Client: My target is a PilZ domain-containing protein from Paracoccaceae: MPQMPNEEETRVPLRKSCTLHYPGGILAAETFNISQKGVGIELPSGSQWLNPAAIQSVSIREIGVFDVSVRWKRGTRVGLSFRSQAPAQQTLDSYL

My starting design is a 90-residue minibinder: SPMTMAELIEKLKALIDRLRRFLERHPSRRTDYAEVTLDSAEDLLAELEKIEASGEASEEERRQAERPAANFDEYLEEFLEEEEEEAEAE

Modelled complex:
């Protein structure tokens, strides 16, 4: 019988340039880790004015675009969860 | 005319208090989105208070902070209005 998966997914360290899209524009940032379900983002200096909850999608260099929902914020780091099914998921799997 | 830094700070404090009270009354609306919005508002308030307390911030530096602060206050007010409306519809 299949076991219930544990709550956590393995996060792989990954430093890729990315672009955050929100209603007021775009912001260049960098990932610091990634998993099948989400990505950790390091916000650049001078971005403390942005509400990370407003981020709607992330474009990760060489991987693709994901629609996201914010999960947490700690200082300049933000956790984003991927919404269901994006074409980029297949490319993402090669980094995991 | 645009709001002063002191006026923006006071409005942000009031909005933060309003959001906290709203989430106390509506625990089901204490989503990840609401939590990050509250944390970001508190971080912004701390930054604005630091700038206001500094005697060394130039007039241009203060003006450059006022625009994003005003935008955030407006965003937070709209967020609260929408949440309060939805909660009343329940």
């Amino acid at each position: 019988m299949p076991q219930m998966p544990n709550e956590e997914e393995t996060r792989v360290p990954l430093r890729k340039s990315c672009t955050l899209h929100y209603p007021g524009g775009i912001l260049a940032a960098e990932t610091f880790n990634i998993s099948q379900k989400g990505v950790g983002i390091e916000l650049p200096s001078g971005s403390q004015w942005l509400n990370p909850a407003a981020i709607q999608s992330v474009s990760i260099r060489e991987i693709g675009v994901f629609d996201v929902s914010v999960r947490w914020k700690r200082g300049t780091r933000v956790g984003l969860s991927f919404r269901s099914q994006a074409p980029a998921q297949q490319t993402l799997d090669s980094y995991l | 005319s645009p709001m002063t830094m002191a006026e923006l700070i006071e409005k942000l404090k009031a909005l933060i208090d309003r959001l906290r009270r709203f989430l106390e009354r509506h625990p089901s609306r204490r989503t990840d989105y609401a939590e990050v919005t509250l944390d970001s508002a508190e971080d912004l308030l701390a930054e604005l208070e630091k700038i206001e307390a500094s005697g060394e911030a130039s007039e241009e530096e203060r003006r450059q902070a006022e625009r994003p602060a005003a935008n955030f206050d407006e965003y937070l007010e709209e967020f609260l209005e929408e949440e309060e409306e939805e909660a009343e519809a329940e």

How does it sit?

Consultant: It has no reliable placement on the target. Every structure and outcome we discuss is computed, not measured.

Client: The first candidate changes binder helix 2 with Asp43→Phe, Leu44→Tyr and Leu48→Phe, and helix 3 with Phe72→Tyr.

Consultant: It comes out behind the start in the prediction. Neither design docks convincingly, so contacts cannot explain the difference.

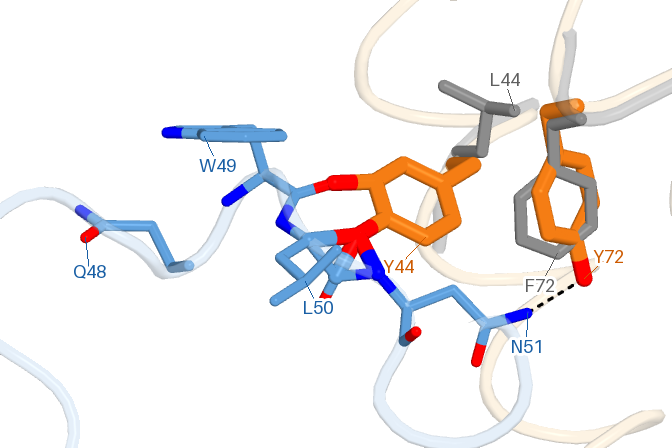
Leu44→Tyr and Phe72→Tyr near target residues Gln48 to Asn51, with the old binder overlaid on the new pose, old side chains gray, new ones orange and target residues blue. Each close-up shows one of several predicted models, with close polar atoms joined by dashes; the text goes by what most predictions agree on, which may be fewer bonds.

Client: What about Tyr33→Lys, in helix 2 of the starting design?

Consultant: That comes out far ahead and becomes the best design so far. The binder now has a defined position, with Lys33 grazing target Ala53 and Val70. Such light contact suggests that removing the bulky ring may matter more than adding lysine.

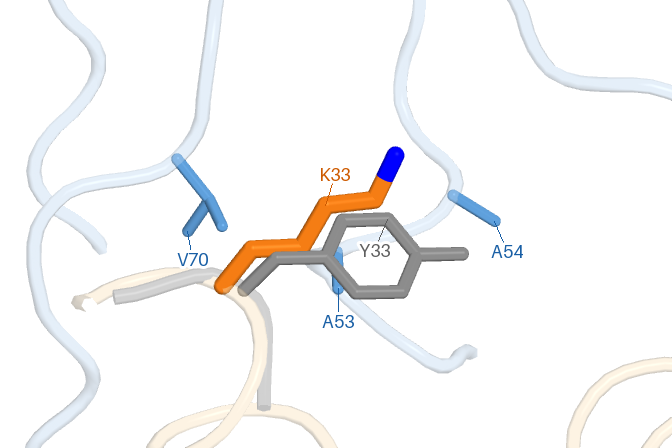
Tyr33→Lys beside target Ala53, Ala54 and Val70.

Client: Keeping Lys33, what do Asp32→Glu and Glu47→Asp do?

Consultant: Binder Asp32 forms a salt bridge with target Arg71, while Glu47 rests against target Trp49. The pair of mutations falls far behind, and the docking becomes uncertain. Both preserve charge, so side-chain reach probably matters at one position or both.

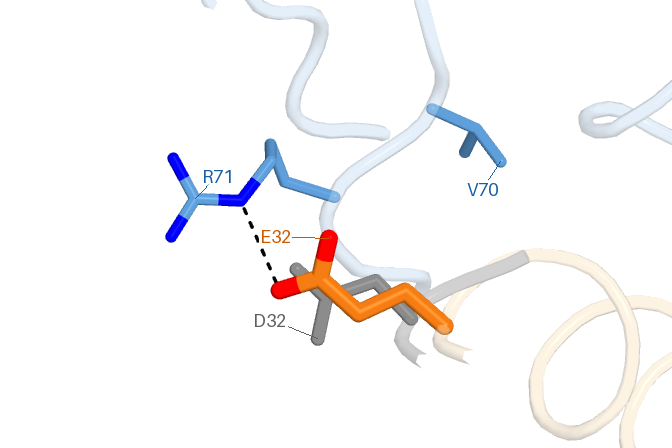
Asp32→Glu beside target Val70 and Arg71.

Client: And Val36→Ser?

Consultant: Val36, in helix 2, nestles among target Pro52, Ala53, Val70, Trp72 and Lys73. The prediction puts serine far behind, without a dependable placement. A small polar group is probably a poor cover for this largely nonpolar patch.

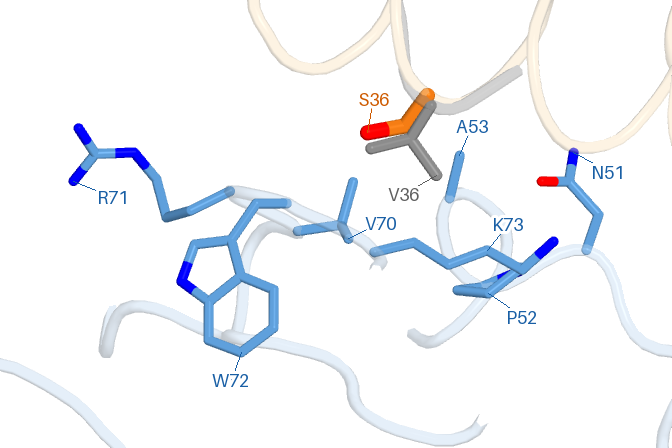
Val36→Ser, overlaid on the earlier pose, near target Pro52, Val70 and Trp72.

Client: How does Tyr75→Asn fare, in helix 3?

Consultant: The tyrosine lies against target Ala54. Asparagine comes out far ahead and is carried forward. It makes no lasting target contact, so no new interaction explains the gain; perhaps the large ring hinders the helix's approach.

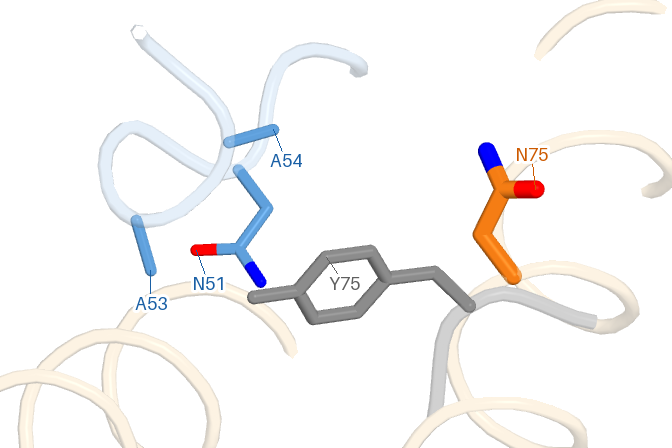
Tyr75→Asn near target Asn51, Ala53 and Ala54.

Client: Suppose we add Lys33→Met and Leu44→Ala.

Consultant: Lys33 leans on target Ala53, and Leu44 just brushes target Gln48. This candidate lands behind the best design so far. Met33 keeps the lysine's contact and Ala44 meets target Trp49, but the effects of losing a charge and shrinking a side chain cannot be separated here.

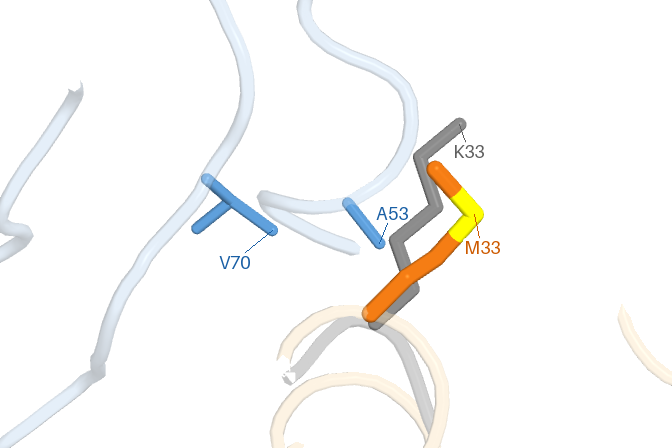
Lys33→Met beside target Ala53 and Val70.

Client: What happens with Val36→Met?

Consultant: Valine here touches target Pro52, Val70, Trp72 and Lys73. Methionine comes out far behind, and the binder no longer settles into place. Being nonpolar is apparently not enough: the patch may prefer a compact, branched shape to a long, flexible one.

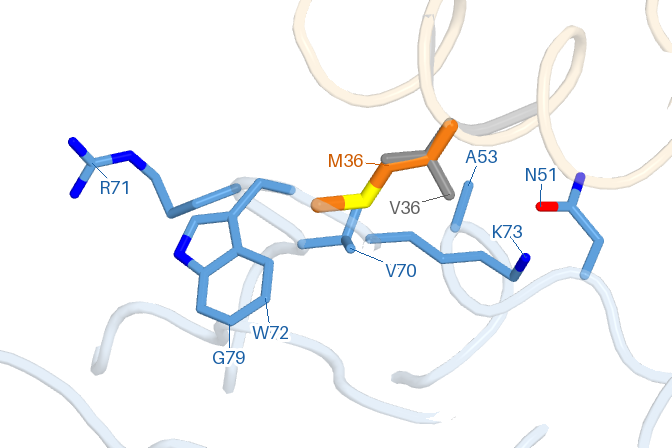
Val36→Met, overlaid on the earlier pose, near target Val70, Trp72 and Lys73.

Client: And Leu44→Lys?

Consultant: From helix 2, that leucine only skims target Gln48. Lysine drops far behind in the prediction, although it lies against target Trp49. Bringing a charge into the interface may cost more in lost hydration than the ring contact repays.

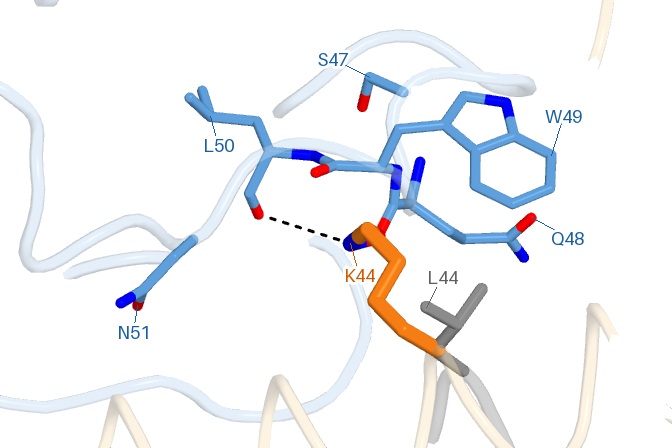
Leu44→Lys near target Gln48, Trp49 and Leu50.

Client: What does Ser40→Pro do?

Consultant: Ser40 sits against target Asn51. With proline the design comes out far behind and lacks a clear binding position. Proline cannot donate a backbone hydrogen bond, so it may distort helix 2 in the middle of the contact surface.

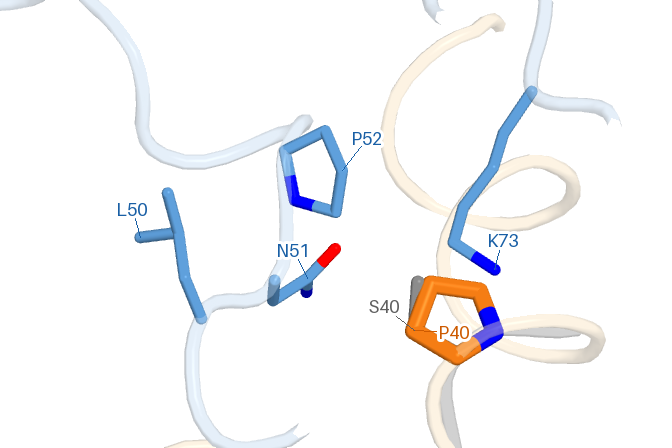
Ser40→Pro, overlaid on the earlier pose, near target Asn51, Pro52 and Lys73.

Client: How about Pro68→Ile?

Consultant: Pro68, in helix 3, rests on target Trp49. Isoleucine ends up far behind. It touches the same tryptophan, so the contacts leave this unexplained, though proline's ring or its effect on helix shape may suit the site.

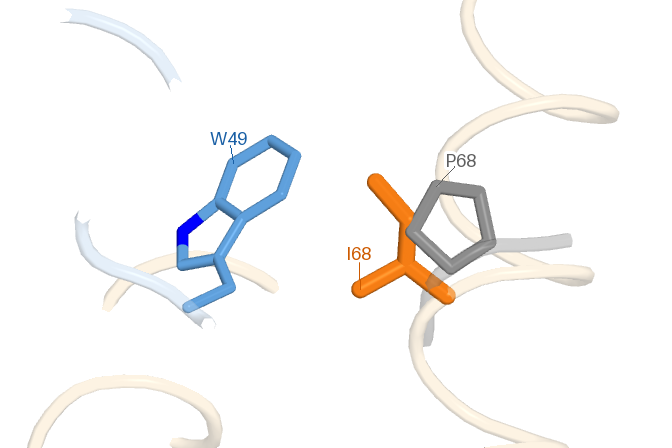
Pro68→Ile beside target Trp49.

Client: The next candidate pairs Asp39→Glu with Ala46→Pro, both in helix 2.

Consultant: Asp39 makes a salt bridge with target Lys73, while Ala46 has no regular partner on the target. The pair comes out ahead, and both mutations stay. Glu39 only brushes that lysine and Pro46 makes no consistent contact, so the gain has no obvious source. Proline might adjust the helix, but either mutation could be responsible.

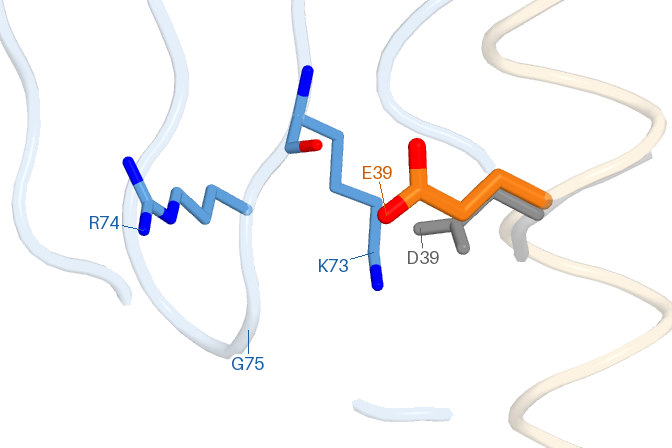
Asp39→Glu near target Lys73, Arg74 and Gly75.

Client: From there, what about Asp32→Glu, Val36→Ile, Leu44→Gln and Ala65→Leu?

Consultant: Asp32 pairs with target Arg71, and Val36 covers its nonpolar patch. Leu44 now touches target Gln48 and Trp49, and Ala65, in helix 3, shares that tryptophan. Together the mutations come out far behind.

Glu32 keeps the salt bridge and Leu65 the tryptophan, but Ile36 loses target Lys73 and Gln44 loses target Gln48. Elsewhere, binder Asn75 gains a hydrogen bond to the backbone of target Pro23, while binder Asp43 loses its salt bridge to target Lys73. The fit seems to shift, with no single mutation clearly to blame.

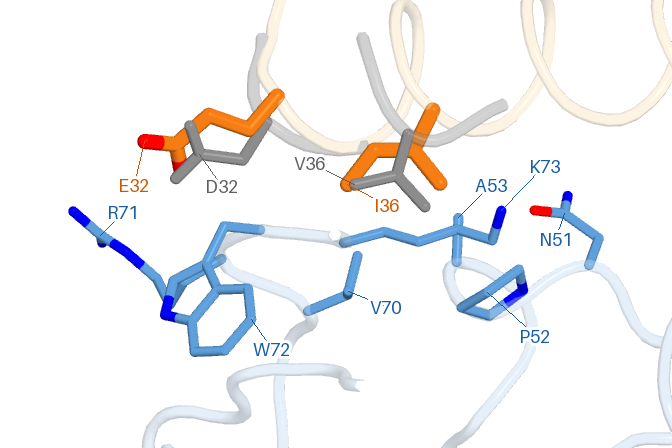
Val36→Ile and Asp32→Glu near target Pro52, Val70, Arg71 and Trp72.

Client: And Lys33→Met by itself?

Consultant: Lys33 still rests on target Ala53. The prediction places methionine far behind. It keeps that contact and adds target Val70; binder Phe72 reaches target Leu50, and binder Asn75 hydrogen-bonds to target Asn51, which binder Ser40 no longer touches. Extra contacts need not mean a better fit, and lysine's charged tip may suit this spot better.

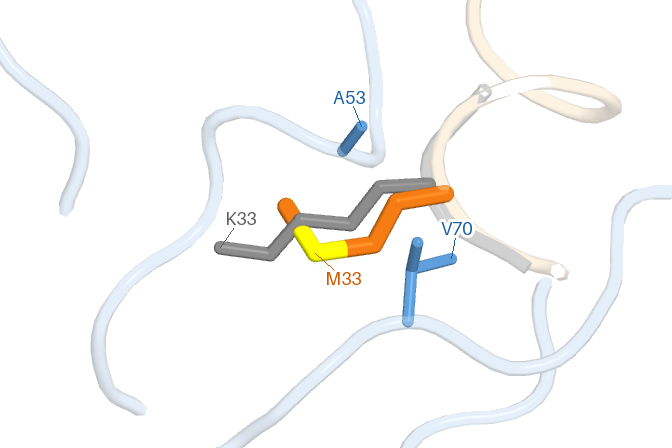
Lys33→Met near target Ala53 and Val70.

Client: What of Ser40→Arg?

Consultant: The serine now touches target Asn51 and Lys73. Arginine comes out far behind, with no trustworthy docking. It probably crowds a tight space, and it would put positive charge near the target's lysine.

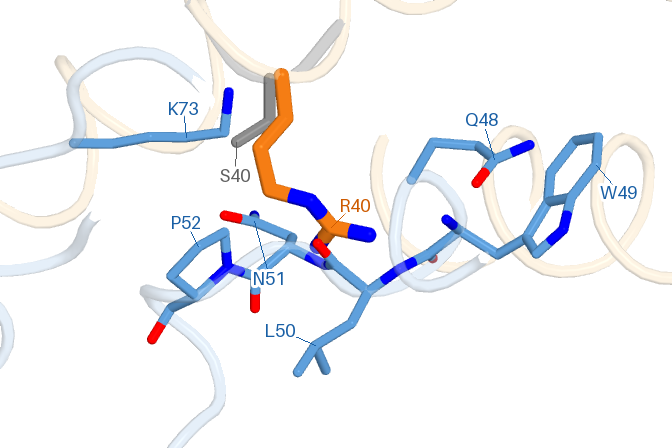
Ser40→Arg, overlaid on the earlier pose, near target Asn51, Pro52 and Lys73.

Client: How does Val36→Ile do alone?

Consultant: Valine contacts target Pro52, Val70, Trp72 and Lys73. Isoleucine falls far behind the best design so far. It retains those partners, but binder Leu44 loses target Gln48, so the extra carbon may nudge helix 2 in this setting.

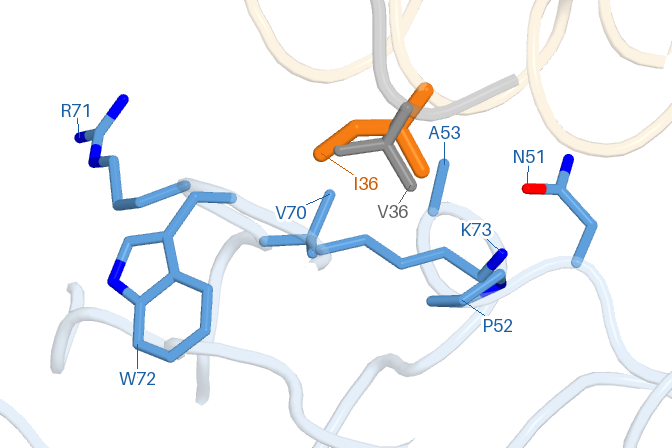
Val36→Ile among target Pro52, Val70, Trp72 and Lys73.

Client: Consider Lys11→Arg, Glu39→Asp, Glu56→Ser and Phe72→Met.

Consultant: Lys11 in helix 1 and Glu56 in a loop have no stable target contacts. Glu39 grazes target Lys73, and Phe72 lies against target Trp49 and Asn51. This set comes out far behind. Arg11 and Ser56 remain unengaged, Asp39 recovers its salt bridge, and Met72 keeps only target Asn51. Losing aromatic packing on the tryptophan is a plausible cause, though it is not isolated.

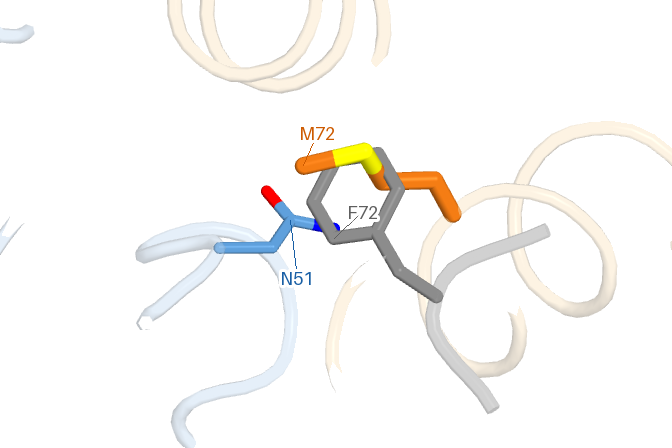
Phe72→Met beside target Asn51, with the old binder overlaid on the new pose.

Client: And Arg30→Leu, Val36→Ile, Thr37→Ser and Gln64→Lys?

Consultant: Arg30 in a loop and Gln64 in helix 3 lack steady target partners. Val36 occupies its usual patch, and Thr37 hydrogen-bonds to target Asn51. The combination comes out ahead in the prediction and is kept.

Ile36 and Ser37 preserve those contacts, while Leu30 and Lys64 add none. Binder Lys33 gains target Ser69, and binder Asn71 and Asn75 hydrogen-bond to the backbone of target Pro23, although binder Asp43 loses its salt bridge to target Lys73. Since isoleucine alone does poorly, the accompanying mutations presumably accommodate or outweigh it; which ones is unknown.

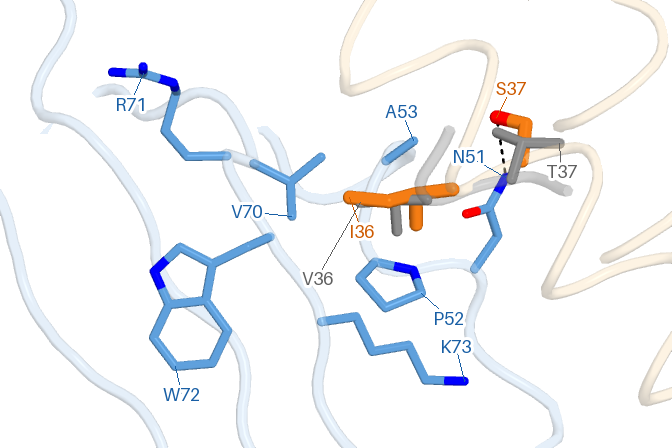
Val36→Ile and Thr37→Ser near target Asn51, Pro52, Val70 and Trp72.

Client: Which design is best overall?

Consultant: That one, far ahead of the start and with a confidently predicted interface. It carries Arg30→Leu, Tyr33→Lys, Val36→Ile, Thr37→Ser, Asp39→Glu, Ala46→Pro, Gln64→Lys and Tyr75→Asn.

Its sequence is: SPMTMAELIEKLKALIDRLRRFLERHPSRLTDKAEISLESAEDLLPELEKIEASGEASEEERRKAERPAANFDENLEEFLEEEEEEAEAE

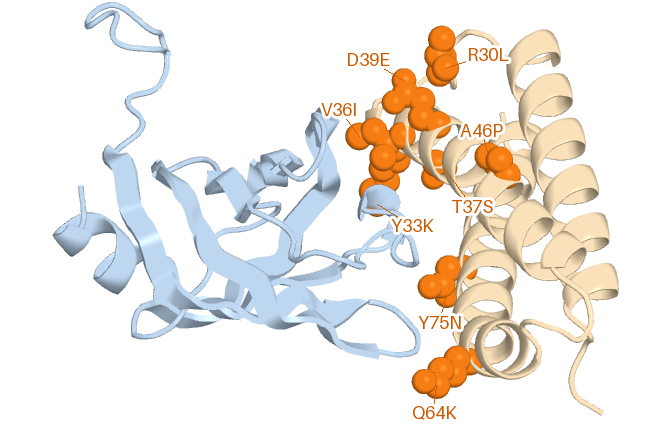
The final complex, with the target pale blue, the binder pale orange and side chains that differ from the start as orange spheres.

Client: So what does this target want from a binder?

Consultant: The predictions favor covering two nonpolar areas. Target Pro52, Val70 and Trp72 take a compact, branched side chain at binder position 36: valine, or isoleucine only in suitable company. Target Trp49 takes binder Leu44, Leu48, Ala65 and Pro68, with the binder's aromatic Phe72 nearby on target Leu50 and Asn51.

Around these, the favored design supplies polar partners: Asp32 for target Arg71, a hydroxyl at 37 and a small serine at 40 for target Asn51, Glu47 for target Gln48, and asparagines at 71 and 75 for the backbone of target Pro23. Lysine is preferred at binder position 33.

On the binder, the predictions argue against tyrosine at 33 or 75, methionine at 33, serine or methionine at 36, proline or arginine at 40, lysine at 44 and isoleucine at 68.